# Fitting a nanobody to a tetratricopeptide repeat protein

The target is a tetratricopeptide repeat protein, or possibly one domain of it. The site is a largely helical surface where small alanines and larger hydrophobic side chains lie among acidic residues.

Target sequence: MITEEKKRVLELFAEGRKLYKLMKFAEASERFAAALAIDPSDGPAKVYLDRCDTYVIDPPDEDWDGVFVMKHK

Starting nanobody, 118 residues: EVQLVESGGGLVQPGGSLTLSCAASGSTSGIFRMAWYRQAPGKKRELVAGIYLGVVTKYMDSVKGRFTISRDNAKNSVYLQMNSLRAEDTAVYYCAALPGSGGEKPYWGQGTLVTVSS

The two are predicted to dock like this:
Amino acid sequence: MITEEKKRVLELFAEGRKLYKLMKFAEASERFAAALAIDPSDGPAKVYLDRCDTYVIDPPDEDWDGVFVMKHK
Amino acid sequence: EVQLVESGGGLVQPGGSLTLSCAASGSTSGIFRMAWYRQAPGKKRELVAGIYLGVVTKYMDSVKGRFTISRDNAKNSVYLQMNSLRAEDTAVYYCAALPGSGGEKPYWGQGTLVTVSS
């Protein structure tokens, strides 16, 4: 049912989420990119990688509550 | 410390092609992502293409099928092959490098101008 590859994708995603909540967006993006290297079709990893790309350039305020805000412009 | 130098920009006709190059030097061992951004006058800098871990690629929708990002690990270089260029692709193109563990701010190059005009 769950392959070794899927287990690794889930582990990388979980690690990335922990780093993301700590506002360590560069480190988080590395984990999400690693998950996509194993499974290029993983939707959740794609979403978080996009969010990390945004926040690395334009980080949220230090009191950020973990909710992604789509920035227009 | 990483330095990025872009090259390959220039004036090109609509439908034409250009290859942008970005050479990274310095403490490059920790870089997991290299990317191309662009900024047209009056617009925010936007991600064009990224390459992560040398293998995972990402493109903005308007360039999919026309642009290809690639990385040469031996040369610590990243390339952007731009085909079927349109006037809307006119911008200053910037190379960016994002170090892994501990690095939160990207390194930026100086930019290279691409003008698509007849």

All structures and outcomes here are computed predictions, not measurements. Numbering runs sequentially along each chain rather than by an antibody scheme, and residues belong to the binder unless labelled as the target's. Each design is made from, and compared with, the incumbent, the best design so far. The first incumbent is the starting nanobody, which has no reliable pose and so no contacts to describe.

## Design 1

Should Leu98→Asn, in CDR3, be considered a predicted downgrade?

No, it is essentially a lateral move, and the start remains the incumbent. Asn98 only grazes target Ala26, probably too little to anchor the loop.

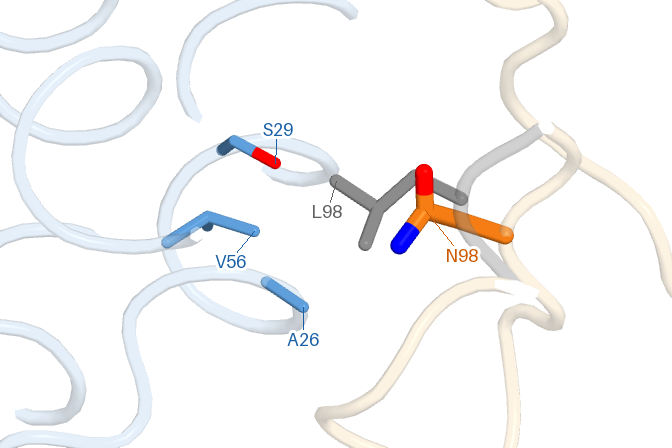
Leu98→Asn with target Ala26, Ser29 and Val56, showing the old side chain in gray, the new in orange and target residues in blue. Throughout, dashed lines are the polar contacts of just the one model drawn; the text goes by what most predictions agree on, which may be fewer bonds.

## Design 2

Is the pairing of Phe32→Trp in CDR1 and Tyr52→Trp in CDR2 predicted to be affinity-enhancing, affinity-reducing or affinity-neutral?

Affinity-reducing, in the prediction, and neither mutation is kept. The pose remains uncertain, so contacts cannot explain why the larger rings fare worse.

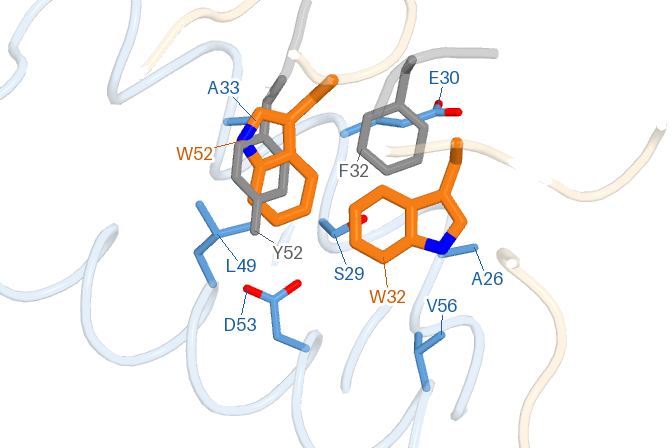
Phe32→Trp and Tyr52→Trp with target residues including Ala26, Glu30, Leu49 and Asp53.

## Design 3

Is Phe32→Tyr with Tyr52→Leu deleterious to modelled binding?

Yes, it is modelled as deleterious, and the incumbent stays. CDR1 gains a hydroxyl and CDR2 loses a ring, but no dependable pose shows which matters.

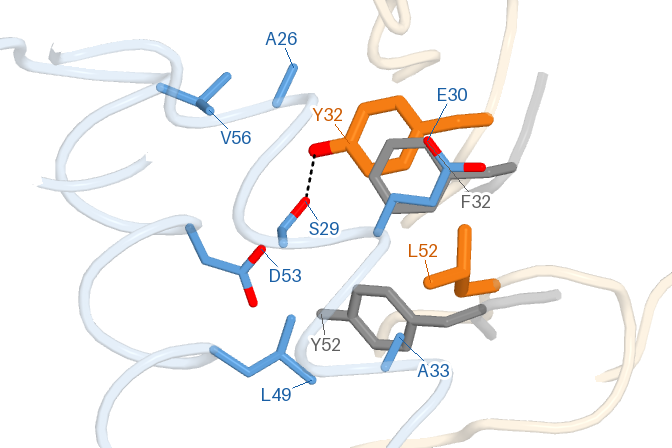
Phe32→Tyr and Tyr52→Leu with target residues including Ser29, Ala33, Leu49 and Asp53.

## Design 4

Would Pro106→Asp, in CDR3, tighten or loosen the predicted grip?

Loosen it, as computed, so proline stays. The binder still has no settled placement, though an added negative charge may suit this acidic site poorly.

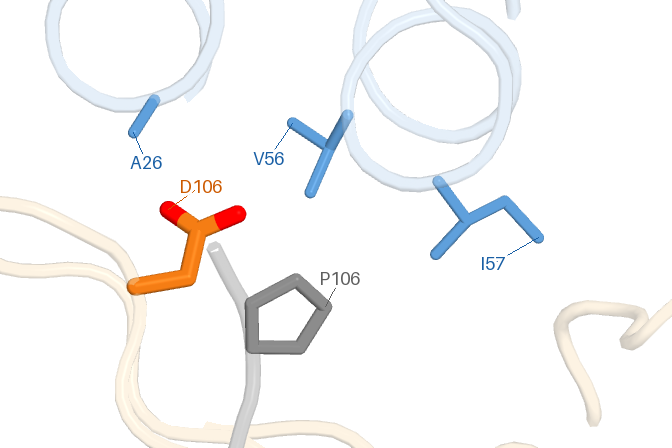
Pro106→Asp with target Ala26, Val56 and Ile57.

## Design 5

Does Gly100→Ala with Gly102→Ala, both in CDR3, count as a predicted downgrade?

No, it is a large predicted upgrade and becomes the incumbent. A credible pose appears, with Ala100 resting against target Glu30 and Ala102 brushing target Glu27. These contacts are modest, so the gain may come from loop shape, since alanine allows fewer backbone conformations than glycine. Neither mutation can be credited separately.

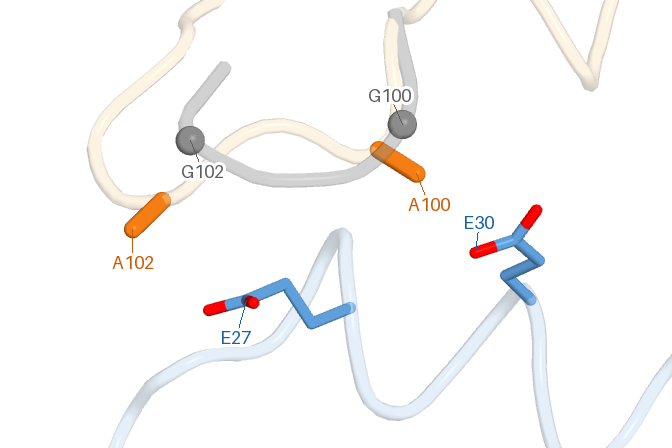
Gly100→Ala and Gly102→Ala with target Glu27 and Glu30.

## Design 6

In CDR2, Tyr52 lies against target Ala33, Leu49 and Asp53, hydrogen bonding to the last, while Leu53 covers target Ala33 and Ala34. Does Tyr52→Phe with Leu53→Phe enhance, reduce or preserve predicted affinity?

It greatly reduces predicted affinity, and both mutations are dropped. The pose is no longer reliable. Losing the tyrosine's hydrogen-bonding hydroxyl is a plausible cause, as is crowding at position 53.

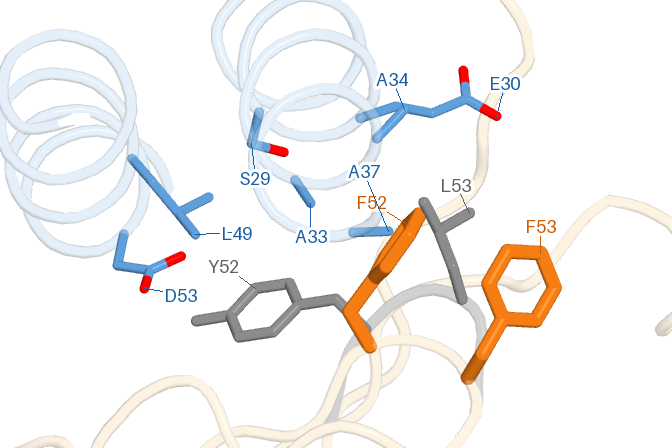
Tyr52→Phe and Leu53→Phe with target residues including Ala33, Ala34, Leu49 and Asp53.

## Design 7

Glu104, in CDR3, scarcely reaches target Ala26. Is Glu104→Asn deleterious to computed binding?

No, it comes out about neutral, and the incumbent stands. Asn104 hydrogen bonds to the backbone of target Met23, Phe25 and Ala26 and leans on that phenylalanine. The new bonds bring no clear gain, perhaps because they replace bonds to water.

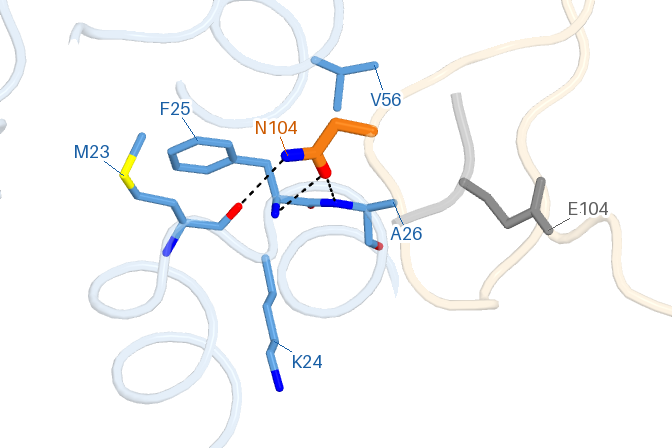
Glu104→Asn with target Met23, Phe25 and Ala26, the old binder laid onto the new pose.

## Design 8

Phe32 sits against target Ala26, Ser29 and Glu30, and Ala102 skims target Glu27. Would Phe32→Leu with Ala102→Leu tighten or loosen the modelled grip?

Loosen it sharply, in the model, and neither is kept. Leu32 meets target Ala26, Glu27 and Glu30, while Leu102 reaches target Lys24. Framework Tyr37 gains a hydrogen bond to the backbone of target Asp53, but binder Val56 leaves target Ala37, and Ala100 loses its packing against target Glu30. The binder appears to shift into a poorer fit.

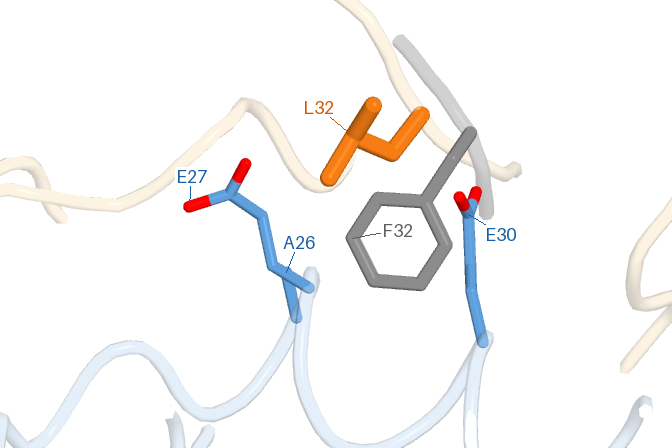
Phe32→Leu with target Ala26, Glu27 and Glu30, the old binder laid onto the new pose.

## Design 9

Leu98 contacts target Ala26 and Val56, and Ala100 contacts target Glu30. Should Leu98→Phe with Ala100→Arg be considered a predicted downgrade?

Yes, a large one, so the incumbent stays. Phe98 touches target Val56 and Ile57 but no longer target Ala26, and Arg100 forms a salt bridge with target Glu30. The added bulk may disturb CDR3 more than the charge pair can repay.

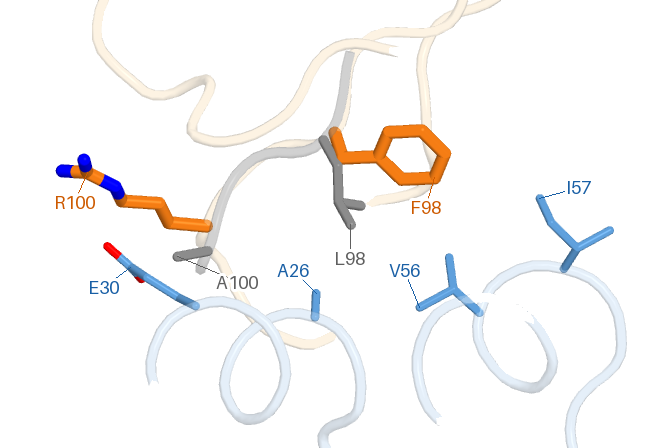
Leu98→Phe and Ala100→Arg with target Ala26, Glu30, Val56 and Ile57.

## Design 10

Arg33, in CDR1, forms a salt bridge with target Asp53. Is Arg33→Lys expected to be affinity-enhancing, affinity-reducing or affinity-neutral?

About affinity-neutral, as computed, and the incumbent is unchanged. Lys33 makes the same bridge, suggesting that either positive side chain serves in this setting.

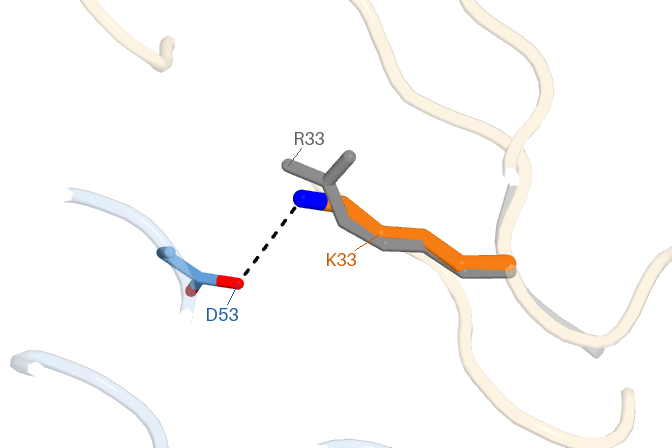
Arg33→Lys with target Asp53.

## Design 11

Glu104 lightly touches target Ala26, and Pro106 rests on target Val56. Is Glu104→Asn with Pro106→Leu deleterious to predicted binding?

No, the pair is predicted to be advantageous, and both enter the incumbent. Asn104 repeats its contacts from design 7, while Leu106 spans target Val56 and Ile57. Since Asn104 alone is neutral, leucine's wider cover of this hydrophobic patch probably makes the difference, though it may need the asparagine alongside.

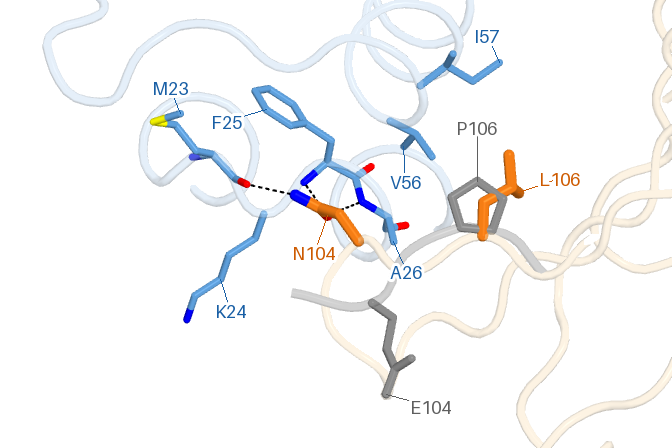
Glu104→Asn and Pro106→Leu with target Met23, Phe25, Val56 and Ile57, the old binder laid onto the new pose.

## Design 12

Lys58, in CDR2, forms salt bridges with target Asp50 and Asp53. Would Lys58→Arg tighten or loosen the computed grip?

Loosen it greatly, by prediction, so lysine stays. Arg58 keeps only the bridge to target Asp50 and presses against target Leu49 and the like-charged target Lys46. Phe32 also loses touch with target Ala26. The larger charged group seems unable to sit where lysine does.

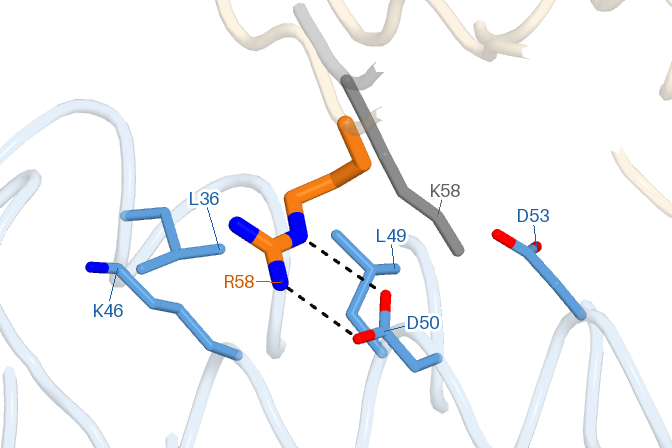
Lys58→Arg with target Lys46, Leu49, Asp50 and Asp53.

## Design 13

Phe32 covers target Ala26, Ser29 and Glu30, and Arg33 pairs with target Asp53. Is Phe32→Ser with Arg33→Lys a predicted downgrade from the incumbent?

Yes, a steep one, and the design is set aside. Lys33 preserves the salt bridge, but Ser32 touches only target Glu30, to which it hydrogen bonds. Given design 10, the missing ring is the likelier cause.

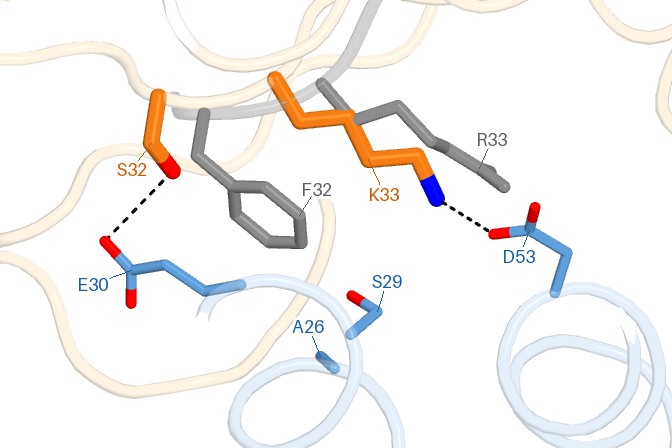
Phe32→Ser and Arg33→Lys with target Ala26, Ser29, Glu30 and Asp53.

## Design 14

Leu106 lies across target Val56 and Ile57. Does Leu106→Gly enhance, reduce or preserve modelled affinity?

It reduces modelled affinity greatly, and leucine stays. Gly106 makes no lasting contact with the target. Removing the side chain probably uncovers the hydrophobic patch and may also slacken CDR3.

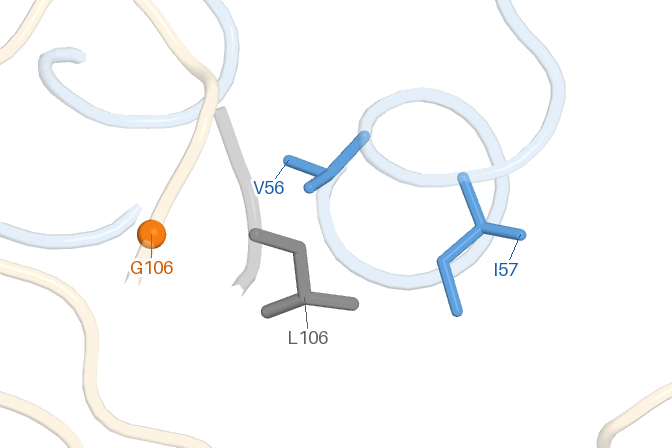
Leu106→Gly with target Val56 and Ile57.

## Design 15

Phe32 rests on target Ala26, Ser29 and Glu30, while Ala100 now just grazes target Ala26, Glu27 and Glu30. Is Phe32→Leu with Ala100→Gly deleterious to predicted binding?

Yes, it is predicted to be severely deleterious, and neither is kept. No trustworthy pose remains. Lost ring packing, a more flexible CDR3 or both could be responsible.

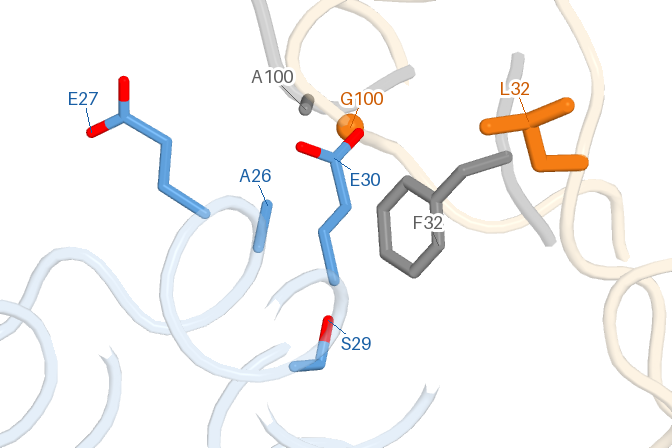
Phe32→Leu and Ala100→Gly with target Ala26, Glu27, Ser29 and Glu30.

## Design 16

Tyr52 contacts target Ala33 and Leu49 and hydrogen bonds to target Asp53, while Lys58 bridges target Asp50 and Asp53. Would Tyr52→Val with Lys58→Tyr tighten or loosen the expected grip?

Loosen it markedly, in the model, and the incumbent holds. The placement becomes uncertain. Valine cannot supply the hydroxyl, nor tyrosine the charge, so CDR2 probably loses its hold on the target's aspartates.

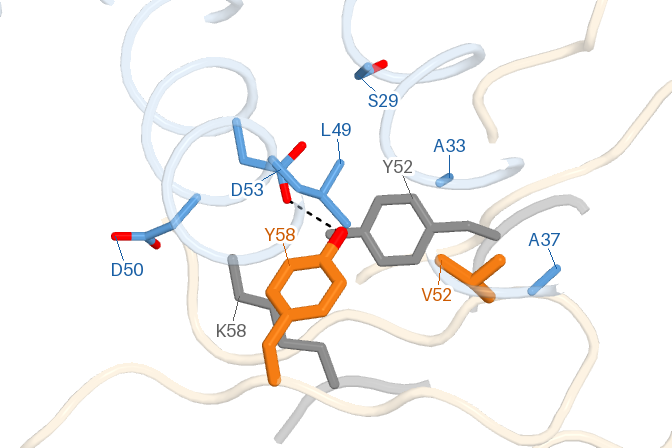
Tyr52→Val and Lys58→Tyr with target residues including Ala33, Leu49, Asp50 and Asp53.

## Design 17

Phe32 meets target Ala26, Ser29 and Glu30. Should Phe32→Leu alone be considered a predicted downgrade?

Yes, a large one, and phenylalanine stays. This mutation is enough to unsettle the pose without the glycine of design 15. Leucine is also hydrophobic, so the ring's size and flat shape seem to matter.

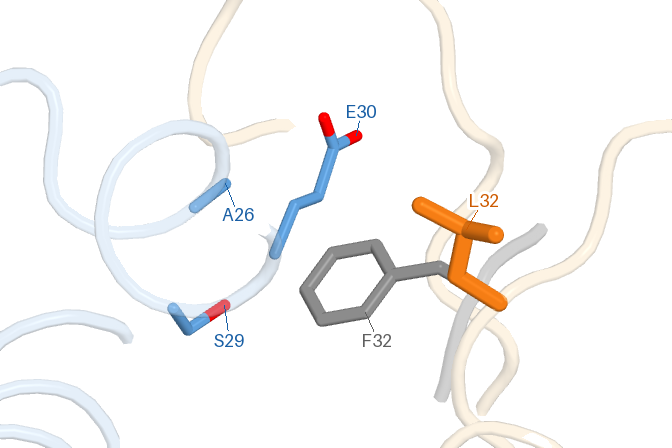
Phe32→Leu with target Ala26, Ser29 and Glu30.

## Design 18

Arg33 still pairs with target Asp53. With Asn104 and Leu106 now present, is Arg33→Lys predicted to be affinity-enhancing, affinity-reducing or affinity-neutral?

Affinity-enhancing, as predicted, and this design becomes the incumbent. Lys33 keeps the same salt bridge, so its contacts do not explain the gain. The contrast with design 10 suggests that a mutation's value can depend on the rest of the binder.

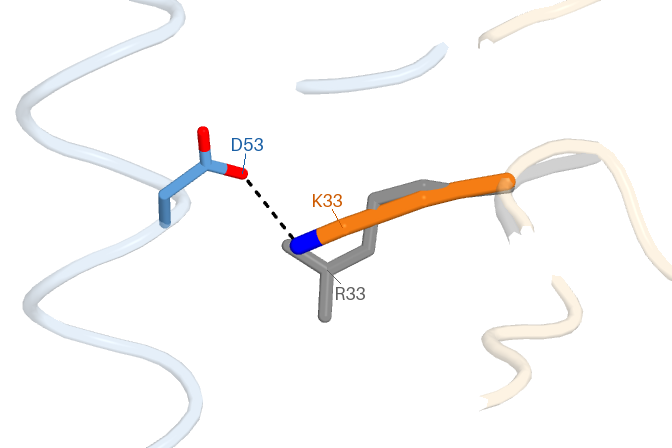
Arg33→Lys with target Asp53.

## Design 19

Tyr52 lies on target Ala33 and Leu49 and hydrogen bonds to target Asp53, while Leu106 covers target Val56 and Ile57. Is Tyr52→His with Leu106→Ile deleterious to computed binding?

Yes, it is computed to be strongly deleterious, and the incumbent stays. The pose loses its reliability. Histidine may be too short for the hydrogen bond, or isoleucine's branching near the backbone may fit poorly, but the effects cannot be separated.

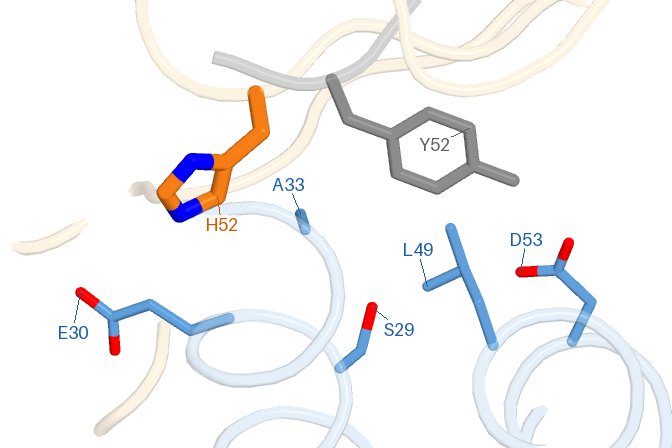
Tyr52→His with target Ser29, Glu30, Ala33, Leu49 and Asp53.

## What this target wants from a binder

The best overall is design 18, predicted to bind far better than the start. It carries Arg33→Lys, Gly100→Ala, Gly102→Ala, Glu104→Asn and Pro106→Leu, and its interface is modelled with confidence.

Final sequence: EVQLVESGGGLVQPGGSLTLSCAASGSTSGIFKMAWYRQAPGKKRELVAGIYLGVVTKYMDSVKGRFTISRDNAKNSVYLQMNSLRAEDTAVYYCAALPASAGNKLYWGQGTLVTVSS

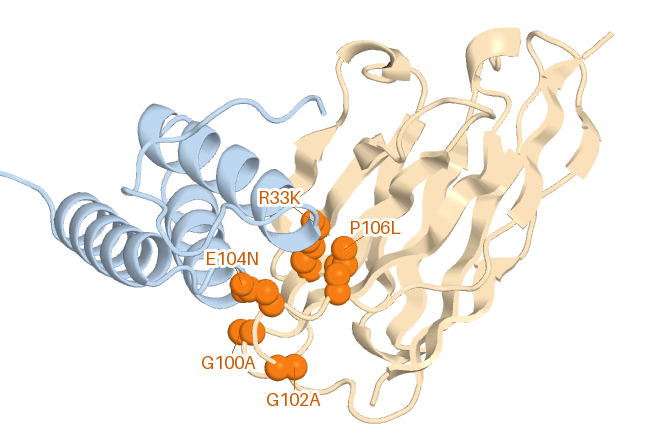
The whole final complex, with the target in pale blue, the binder in pale orange and side chains that differ from the start as orange spheres.

The predictions favor positive charges and a hydrogen bond donor around target Asp53: Lys33, Tyr52 and Lys58, which also reaches target Asp50. Along the neighbouring helix they favor the flat ring of Phe32 over target Ala26, Ser29 and Glu30, with the aliphatic binder residues Leu53 and Val56 covering target Ala33, Ala34, Leu36 and Ala37.

In CDR3 they favor leucine at 106 against target Val56 and Ile57, a patch shared with Leu98 and framework Tyr37 and Trp108. They also prefer the alanine pair at 100 and 102 to the glycines, and accommodate Asn104 as a partner for the target's backbone.

They disfavor shrinking Phe32, putting arginine at 58, and placing glycine or aspartate at 106. Every design that replaces Tyr52 or puts a bulky residue at 100 or 102 also fares worse, though always with a second mutation present. A new salt bridge or hydrogen bond is not enough to improve predicted binding when existing packing is lost along with it.